# Substitutions in a minibinder against a Strongylidae globin

The target is a globin domain-containing protein from Strongylidae, or possibly one domain of it.

Target sequence: MSSDTSYQGFKKGSGKKPADIRRHTVESLKVAPLGDGHHGRDFYKYFFTSHPEHRHFYKGAENYTGDDVAKSERFDKLGDAILLFVHVLANVCENESVYRAFVRRVMYEHFDRSIDPELWKPFWDYWMGFLESKGAALTAEQKQAWKEFGTVFNAECQAYLARMERPHA

Starting binder: DEEELIEELEEYEEEELEFLEEVKGGLDPDVRSMLVEVLKELFDKAKKKISPSLIRMFKKLLKAIKKVIKELIEEEEEEEEEEEE

Predicted starting complex, target first:
Amino acid sequence: MSSDTSYQGFKKGSGKKPADIRRHTVESLKVAPLGDGHHGRDFYKYFFTSHPEHRHFYKGAENYTGDDVAKSERFDKLGDAILLFVHVLANVCENESVYRAFVRRVMYEHFDRSIDPELWKPFWDYWMGFLESKGAALTAEQKQAWKEFGTVFNAECQAYLARMERPHA
Amino acid sequence: DEEELIEELEEYEEEELEFLEEVKGGLDPDVRSMLVEVLKELFDKAKKKISPSLIRMFKKLLKAIKKVIKELIEEEEEEEEEEEE
């Protein structure tokens, strides 16, 4: 009686449905293009402004306002990284195995293990709110695509962390 | 200088595309095609607003992509070995 409750047992969609997720997420990202300005840092500005209850996860920035974030070199680097990462994931999510492998790689190498897994659950809702703050008028299909994107992301993160915490690893 | 940074980025792009060609036999053709498309788009965008910090970020990303590709190839090899048993 094996249980996958921590992983949620997400069924891999058909190639057509993952292609819809890719199309909708990539199109919605047009308001936050790579290589133009500080869109990644803008996300952290939005995040710290709209959700100050989560600031404590960022040691040394627990009392930062959004304005402090907007001039921070630390969050410029973090923002560049997360924006680049999200663009890559959106472009590859059509293949779920590739998408999940990228999620695992980022968690292994660069994503701070101190970030509470519970923060990942609302994170992608915050991401959609950020895109809307940049001027996106997300359609119901785009919102559903980001929700599915985030559900698979969160499931893979939980599975990865569970494997890393196995006693005999 | 900006032109020098663009040349460096184009060198990275060429190296990554050559790697994808080198390993294409172990990679699903649709996966390879998708990665080539994504890489070309990312490099094209990076050239529009290039900086030394952007190049450093791309270098880390390209190393991560290579490791992901190798991981995917290894997973396929492991599945084939299990089926043959």

Every structure and binding outcome here is a computed prediction, and none has been measured in an assay.

## Val31Asp

The binder's Val31, in helix 2, rests against target Val98. Is the Val31Asp variant predicted to be the better binder?

No, it is predicted to be worse than the starting design, which remains the incumbent. The variant cannot be placed reliably on the target, probably because burying a carboxylate against valine costs it water and offers no partner.

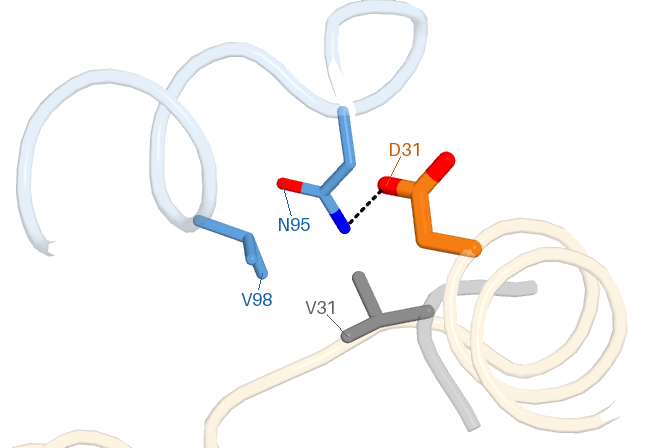
Val31Asp near target Asn95 and Val98, with the old side chain gray, the new one orange and target residues blue. These views use one predicted model apiece and draw its polar contacts as dashes; a bond that most other predictions lack is treated as absent in the text.

## Leu35Gln

Leu35, one turn along, only grazes target Val92 and Phe102. Does Leu35Gln improve complementarity?

No, predicted binding worsens greatly, and no dependable pose emerges. Despite its light contacts, leucine may seal a hydrophobic patch or support the binder's fold, jobs that suit a polar amide poorly.

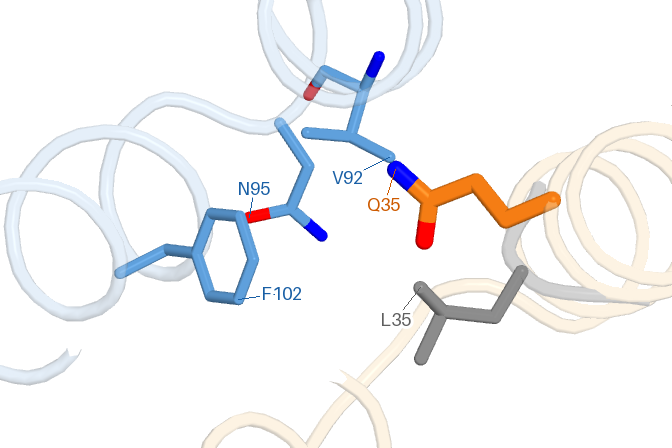
Leu35Gln near target Val92, Asn95 and Phe102.

## Ala64Phe/Glu77Lys

In binder helix 3, Ala64 touches target Arg105, while Glu77 has no lasting target contact. Does Ala64Phe/Glu77Lys weaken the interaction?

No, the predicted interaction tightens, and this becomes the incumbent. Phe64 reaches target Phe85, Phe102, Arg105, Val106 and Glu109, while Lys77 stays out of contact. The ring plausibly fills a largely hydrophobic hollow, though this step cannot separate the two substitutions.

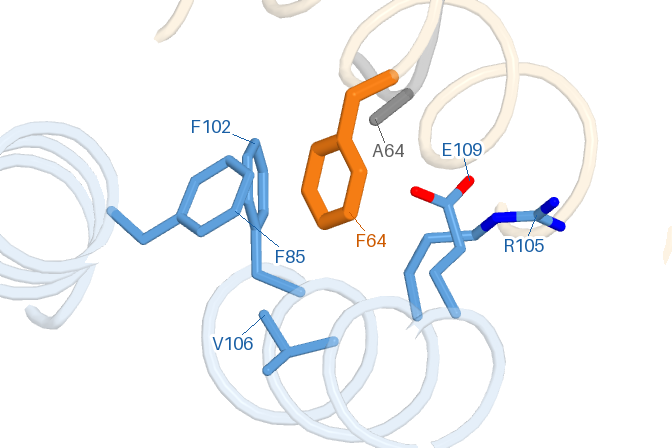
Ala64Phe among target Phe85, Phe102, Arg105, Val106 and Glu109.

## Val68Phe/Glu71Lys

The binder's Val68 nestles against target Ala101, Phe102 and Arg105, and its Glu71 forms a salt bridge with that arginine. Does Val68Phe/Glu71Lys bind more tightly than the incumbent?

No, it is predicted to bind far less tightly, with no trustworthy pose. The ring may crowd a snug site, and lysine would turn attraction to target Arg105 into repulsion. Either could be responsible.

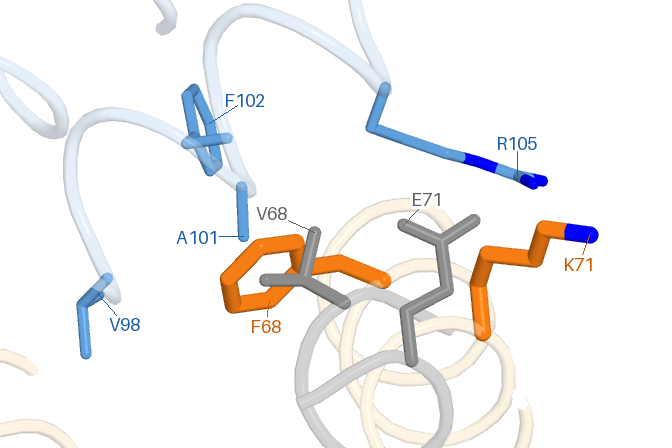
Val68Phe/Glu71Lys near target Val98, Ala101, Phe102 and Arg105.

## Lys67Phe

The binder's Lys67 lies along target Arg105, close to its like charge, and pairs with target Glu109. Would Lys67Phe make the complex more or less stable?

Less stable, by prediction, so lysine stays. Phe67 still touches target Arg105, but the Glu109 bridge goes, as does one between binder Glu37 and target Arg22. Those losses may outweigh any relief from repulsion.

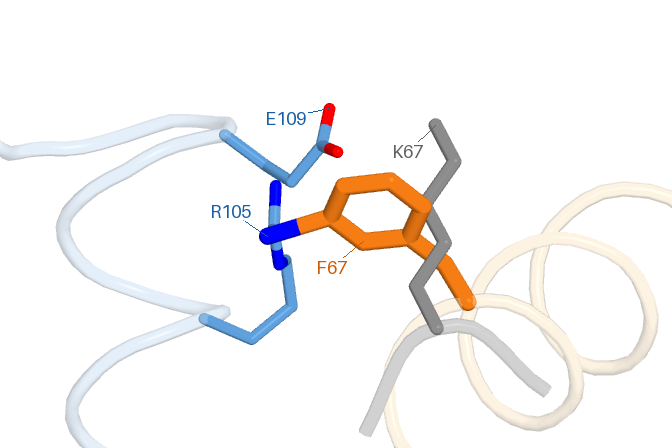
Lys67Phe beside target Arg105 and Glu109.

## Met57Thr/Leu72Lys

In binder helix 3, Met57 lies against target Asp80 and Leu84, and Leu72 against target Val98 and Ala101. Which way does Met57Thr/Leu72Lys move binding?

Downward in the prediction, and the pair is dropped. Thr57 reaches only target Asp80, while Lys72 leaves its old partners to hydrogen-bond with target Ser97. Both give up hydrophobic contact, which one polar bond apparently cannot repay.

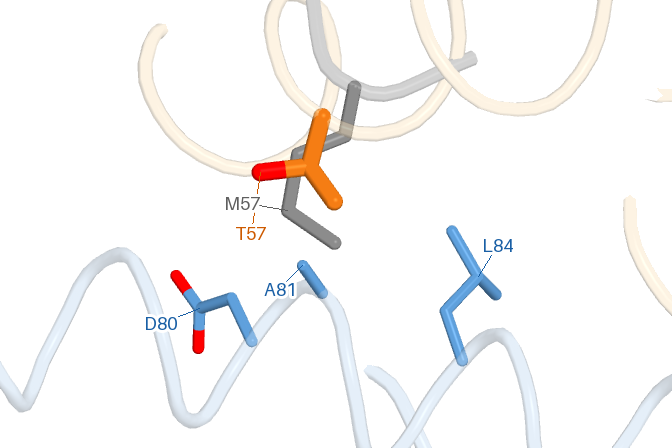
Met57Thr near target Asp80, Ala81 and Leu84.

## Met34Gln

Met34, in binder helix 2, covers target Val92, Asn95 and Val98. Is Met34Gln expected to make a better binder?

No, a worse one is predicted, and methionine stays. Gln34 merely brushes target Asn91, Val92, Glu94 and Asn95. It has similar reach, but its amide probably prefers water to the valines.

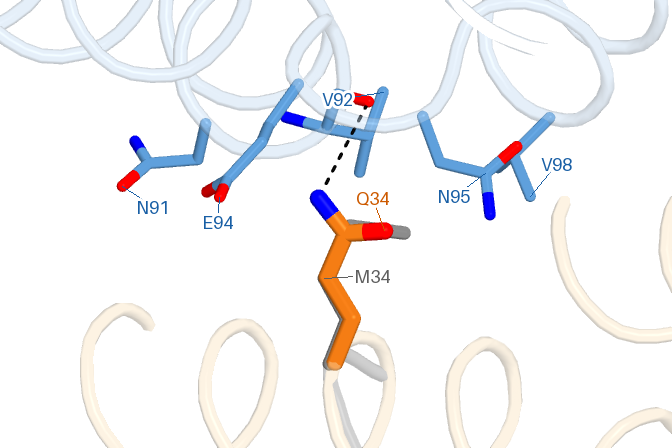
Met34Gln near target Asn91, Val92, Glu94, Asn95 and Val98.

## Ser53Arg

Ser53, early in binder helix 3, makes no consistent contact with the target. Does Ser53Arg improve the fit?

Yes, predicted binding improves, giving a new incumbent. Arg53 forms salt bridges with target Asp76 and Asp80 and a hydrogen bond to His38. Its length and positive charge seem to recruit an acidic patch that serine could not reach.

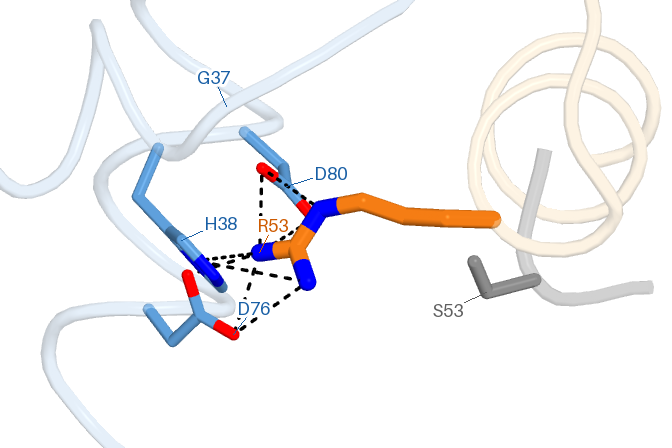
Ser53Arg with target Gly37, His38, Asp76 and Asp80.

## Leu61Phe

The binder's Leu61 sits against target Leu84 and Val88. Does Leu61Phe loosen the interaction?

No, the predicted interaction is essentially unaffected, and the incumbent stands. Phe61 keeps both partners and adds target Phe85, while binder Leu42 gains contact with target Val88. The site appears to accept either hydrophobic side chain, and the extra contacts bring no clear benefit.

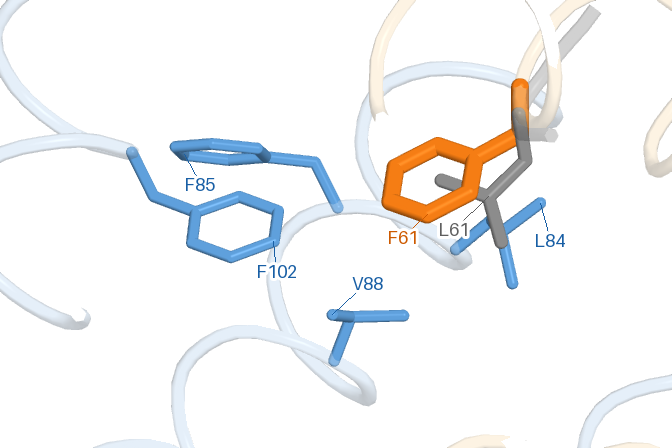
Leu61Phe near target Leu84, Phe85, Val88 and Phe102.

## Leu54Phe

The binder's Leu54 meets a target loop at Leu34 and Gly35. Does Leu54Phe bind more tightly than the incumbent?

No, less tightly according to the prediction, so leucine stays. Phe54 touches target Gly35 but loses Leu34, suggesting that a flat ring follows this loop less well than a branched chain.

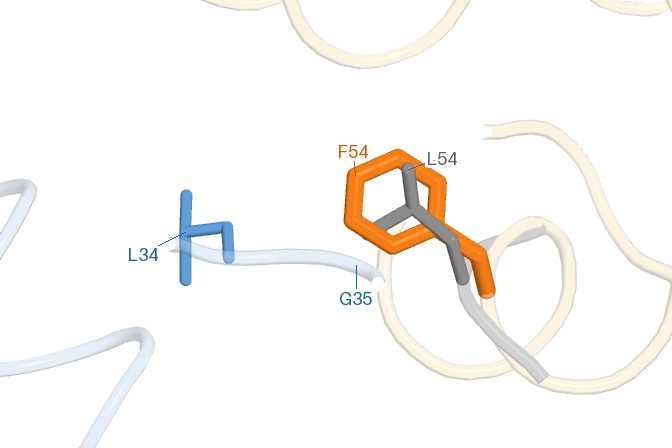
Leu54Phe beside target Leu34 and Gly35.

## Phe43Tyr/Lys60Asp

Neither Phe43 in binder helix 2 nor Lys60 in helix 3 keeps contact with the target. Would Phe43Tyr/Lys60Asp raise or lower the complex's stability?

Predicted stability rises, and the pair joins the incumbent. Tyr43 remains out of contact, and Asp60 only skims target Leu84. Elsewhere, binder Leu35 settles onto target Val92 and Phe102, while binder Met34 trades target Val92, Asn95 and Val98 for Arg22. Helix 2 may be seated better, but neither substitution can be credited alone.

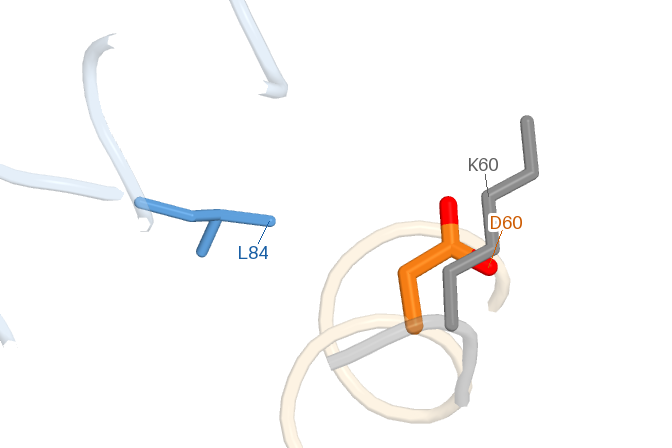
Lys60Asp near target Leu84.

## Lys45Leu/Lys67Pro

The binder's Lys45 hydrogen-bonds to the backbone of target Leu34 and touches Gly35. Its Lys67 still lies along target Arg105 and bridges to Glu109. In which direction does Lys45Leu/Lys67Pro shift binding?

Neither, as predicted binding is about the same, and the incumbent is kept. Leu45 exchanges the hydrogen bond for packing against target Gly35 and Asp36. Pro67 touches only target Arg105, and binder Glu71 loses its bridge to that residue. The contacts do not explain why these losses cost so little.

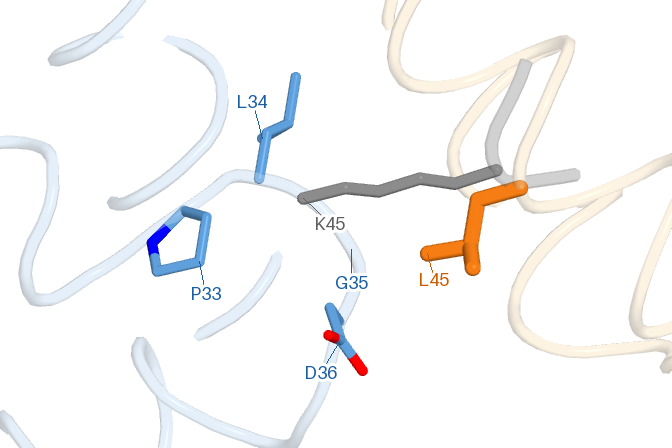
Lys45Leu along target Pro33, Leu34, Gly35 and Asp36.

## Val31Asp on the current incumbent

The binder's Val31 now touches target Asn95 as well as Val98. Is Val31Asp predicted to be the better binder in this setting?

No, it is predicted to be far worse, again without a reliable pose, and valine stays. Changes elsewhere evidently do not make this nonpolar contact hospitable to a carboxylate.

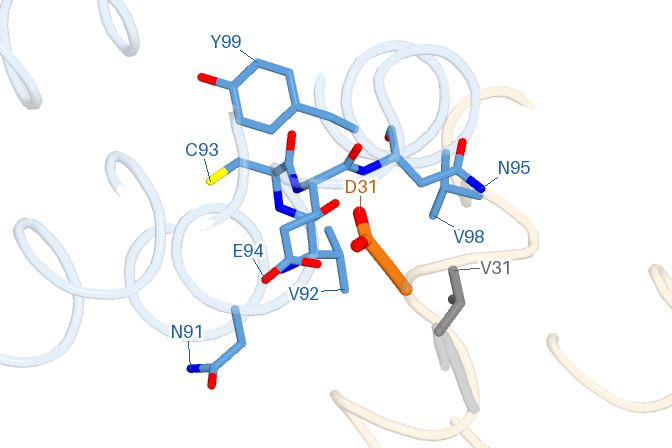
Val31Asp, laid onto the incumbent's pose, near target residues including Val92, Asn95 and Val98.

## Lys67Pro

Here binder Lys67, with its contacts to target Arg105 and Glu109, is the only residue changed. Does Lys67Pro improve complementarity?

No, predicted binding worsens, and the substitution is dropped. Pro67 keeps only target Arg105, the pose shifts, and binder Lys45 loses its hydrogen bond to the target loop. As with phenylalanine, the Glu109 bridge is gone, and proline may also distort the helix. This suggests that Lys45Leu offset the cost in the earlier pair.

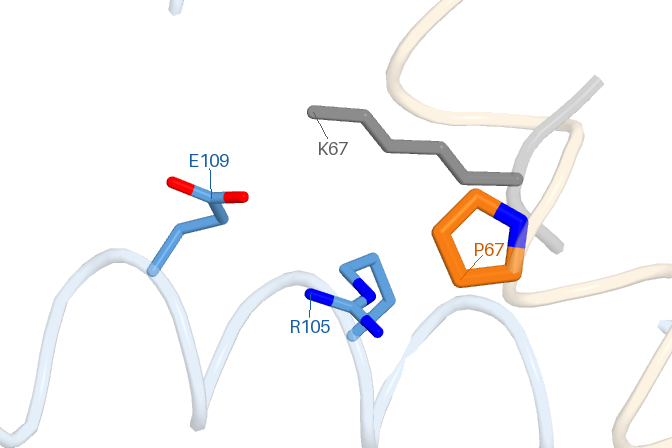
Lys67Pro beside target Arg105 and Glu109.

## Val68Glu

The binder's Val68 remains tucked against target Ala101, Phe102 and Arg105. Does Val68Glu weaken the interaction?

Yes, the predicted weakening is large, and no convincing pose is found, so valine stays. Although an arginine is nearby, glutamate would probably be buried against alanine and phenylalanine. Alongside the earlier Val68Phe pair, this points to a site suited to something small and nonpolar.

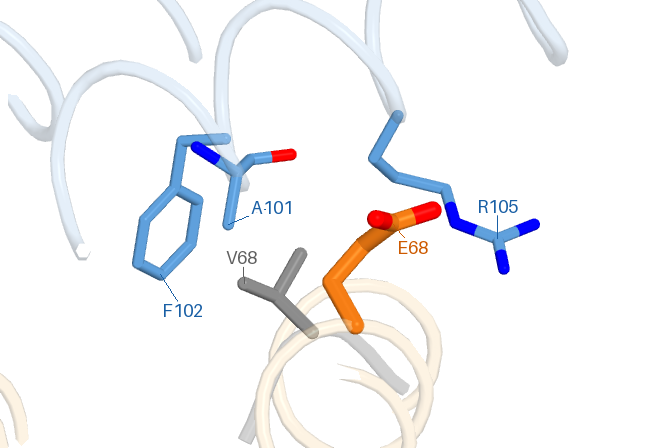
Val68Glu, laid onto the incumbent's pose, near target Ala101, Phe102 and Arg105.

## Glu37Gln/Leu72Lys

The binder's Glu37 now only grazes target Arg22, while its Leu72 rests on target Val98 and Ala101. Does Glu37Gln/Leu72Lys bind more tightly than the incumbent?

No, far less tightly in the prediction, and its placement is uncertain. Both pairs containing Leu72Lys lose ground, which casts suspicion on a charge at this hydrophobic spot. It is never tested alone, however, and neutralizing Glu37 may contribute.

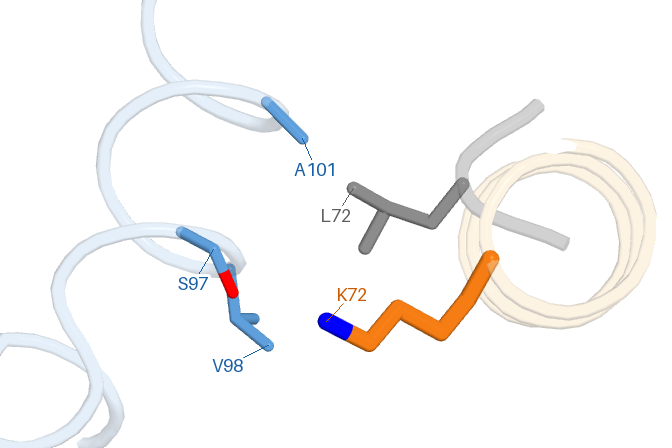
Leu72Lys near target Ser97, Val98 and Ala101.

## Lys70Glu

Lys70, in binder helix 3, has no persistent target contact. Would Lys70Glu leave the complex more or less stable?

More stable, the prediction says, and it becomes the incumbent. Glu70 makes no lasting target contact either, but binder Lys67 no longer sits close to the like charge of target Arg105. One turn away, glutamate may draw that lysine aside and make this part of the helix more welcoming to the arginine.

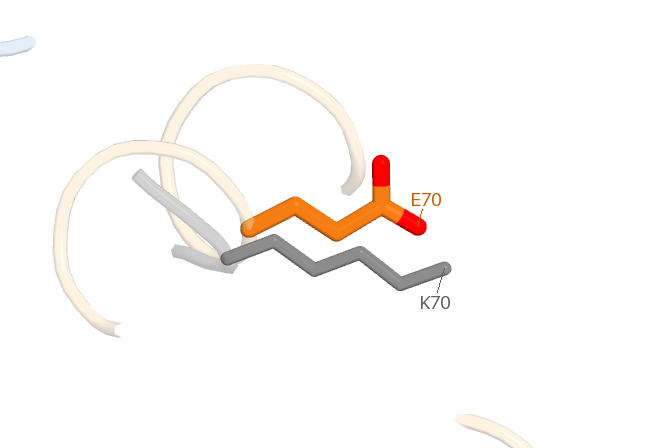
Lys70Glu, with no target residue close enough to be drawn.

## Glu41Leu/Phe64Met

Glu41, in binder helix 2, lightly touches target Pro33 and Leu34. The binder's Phe64 lies among target Phe85, Val88, Phe102, Arg105 and Val106. Which way does Glu41Leu/Phe64Met move binding?

Predicted binding goes down, and the incumbent holds. Leu41 packs against target Leu34, but Met64 retains only target Phe102 and Arg105, and contacts along helix 2 rearrange. An underfilled hollow is a likely cause, though the two effects are not separated.

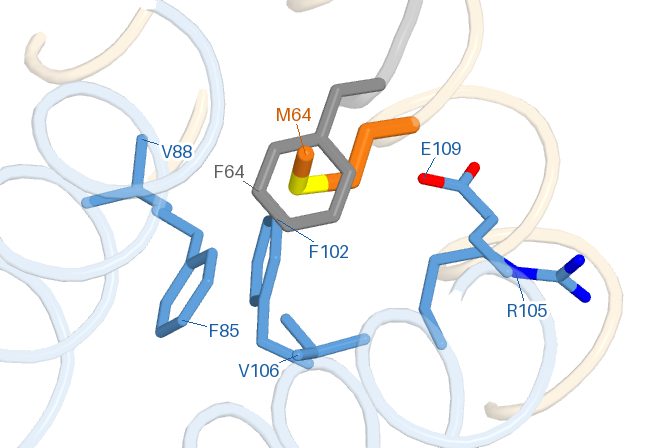
Phe64Met among target Phe85, Val88, Phe102, Arg105, Val106 and Glu109.

## What this target wants

The best design carries Phe43Tyr/Ser53Arg/Lys60Asp/Ala64Phe/Lys70Glu/Glu77Lys. It is predicted to bind far better than the starting design, with a confidently modelled interface.

Final binder: DEEELIEELEEYEEEELEFLEEVKGGLDPDVRSMLVEVLKELYDKAKKKISPRLIRMFKDLLKFIKKVIEELIEEEKEEEEEEEE

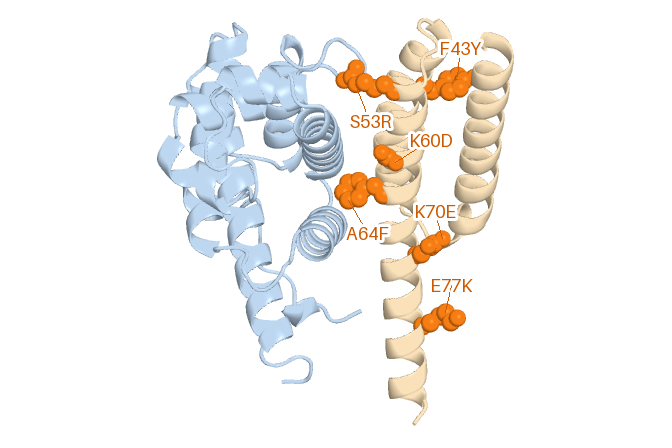
The final complex, with the target pale blue, the binder pale orange and side chains that differ from the start as orange spheres.

The predictions favor a hydrophobic center. In binder helix 2, Val31, Met34 and Leu35 cover the target surface around Val92, Val98 and Phe102. In helix 3, they favor an aromatic ring at 64, a small nonpolar residue at 68, leucine at 54, and leucine or phenylalanine at 61. Met57 and Leu72 also look worth keeping, although the evidence for 57, 64 and 72 comes from paired substitutions.

Around that center, the predictions favor matched charges: binder Arg53 against target Asp76 and Asp80, and binder Glu71 against target Arg105. Glutamate at 70 appears to help without touching the target.

They disfavor polar or charged side chains at binder positions 31, 34, 35, 68 and probably 72, a ring at 54 and possibly 68, and phenylalanine or proline in place of Lys67 alone.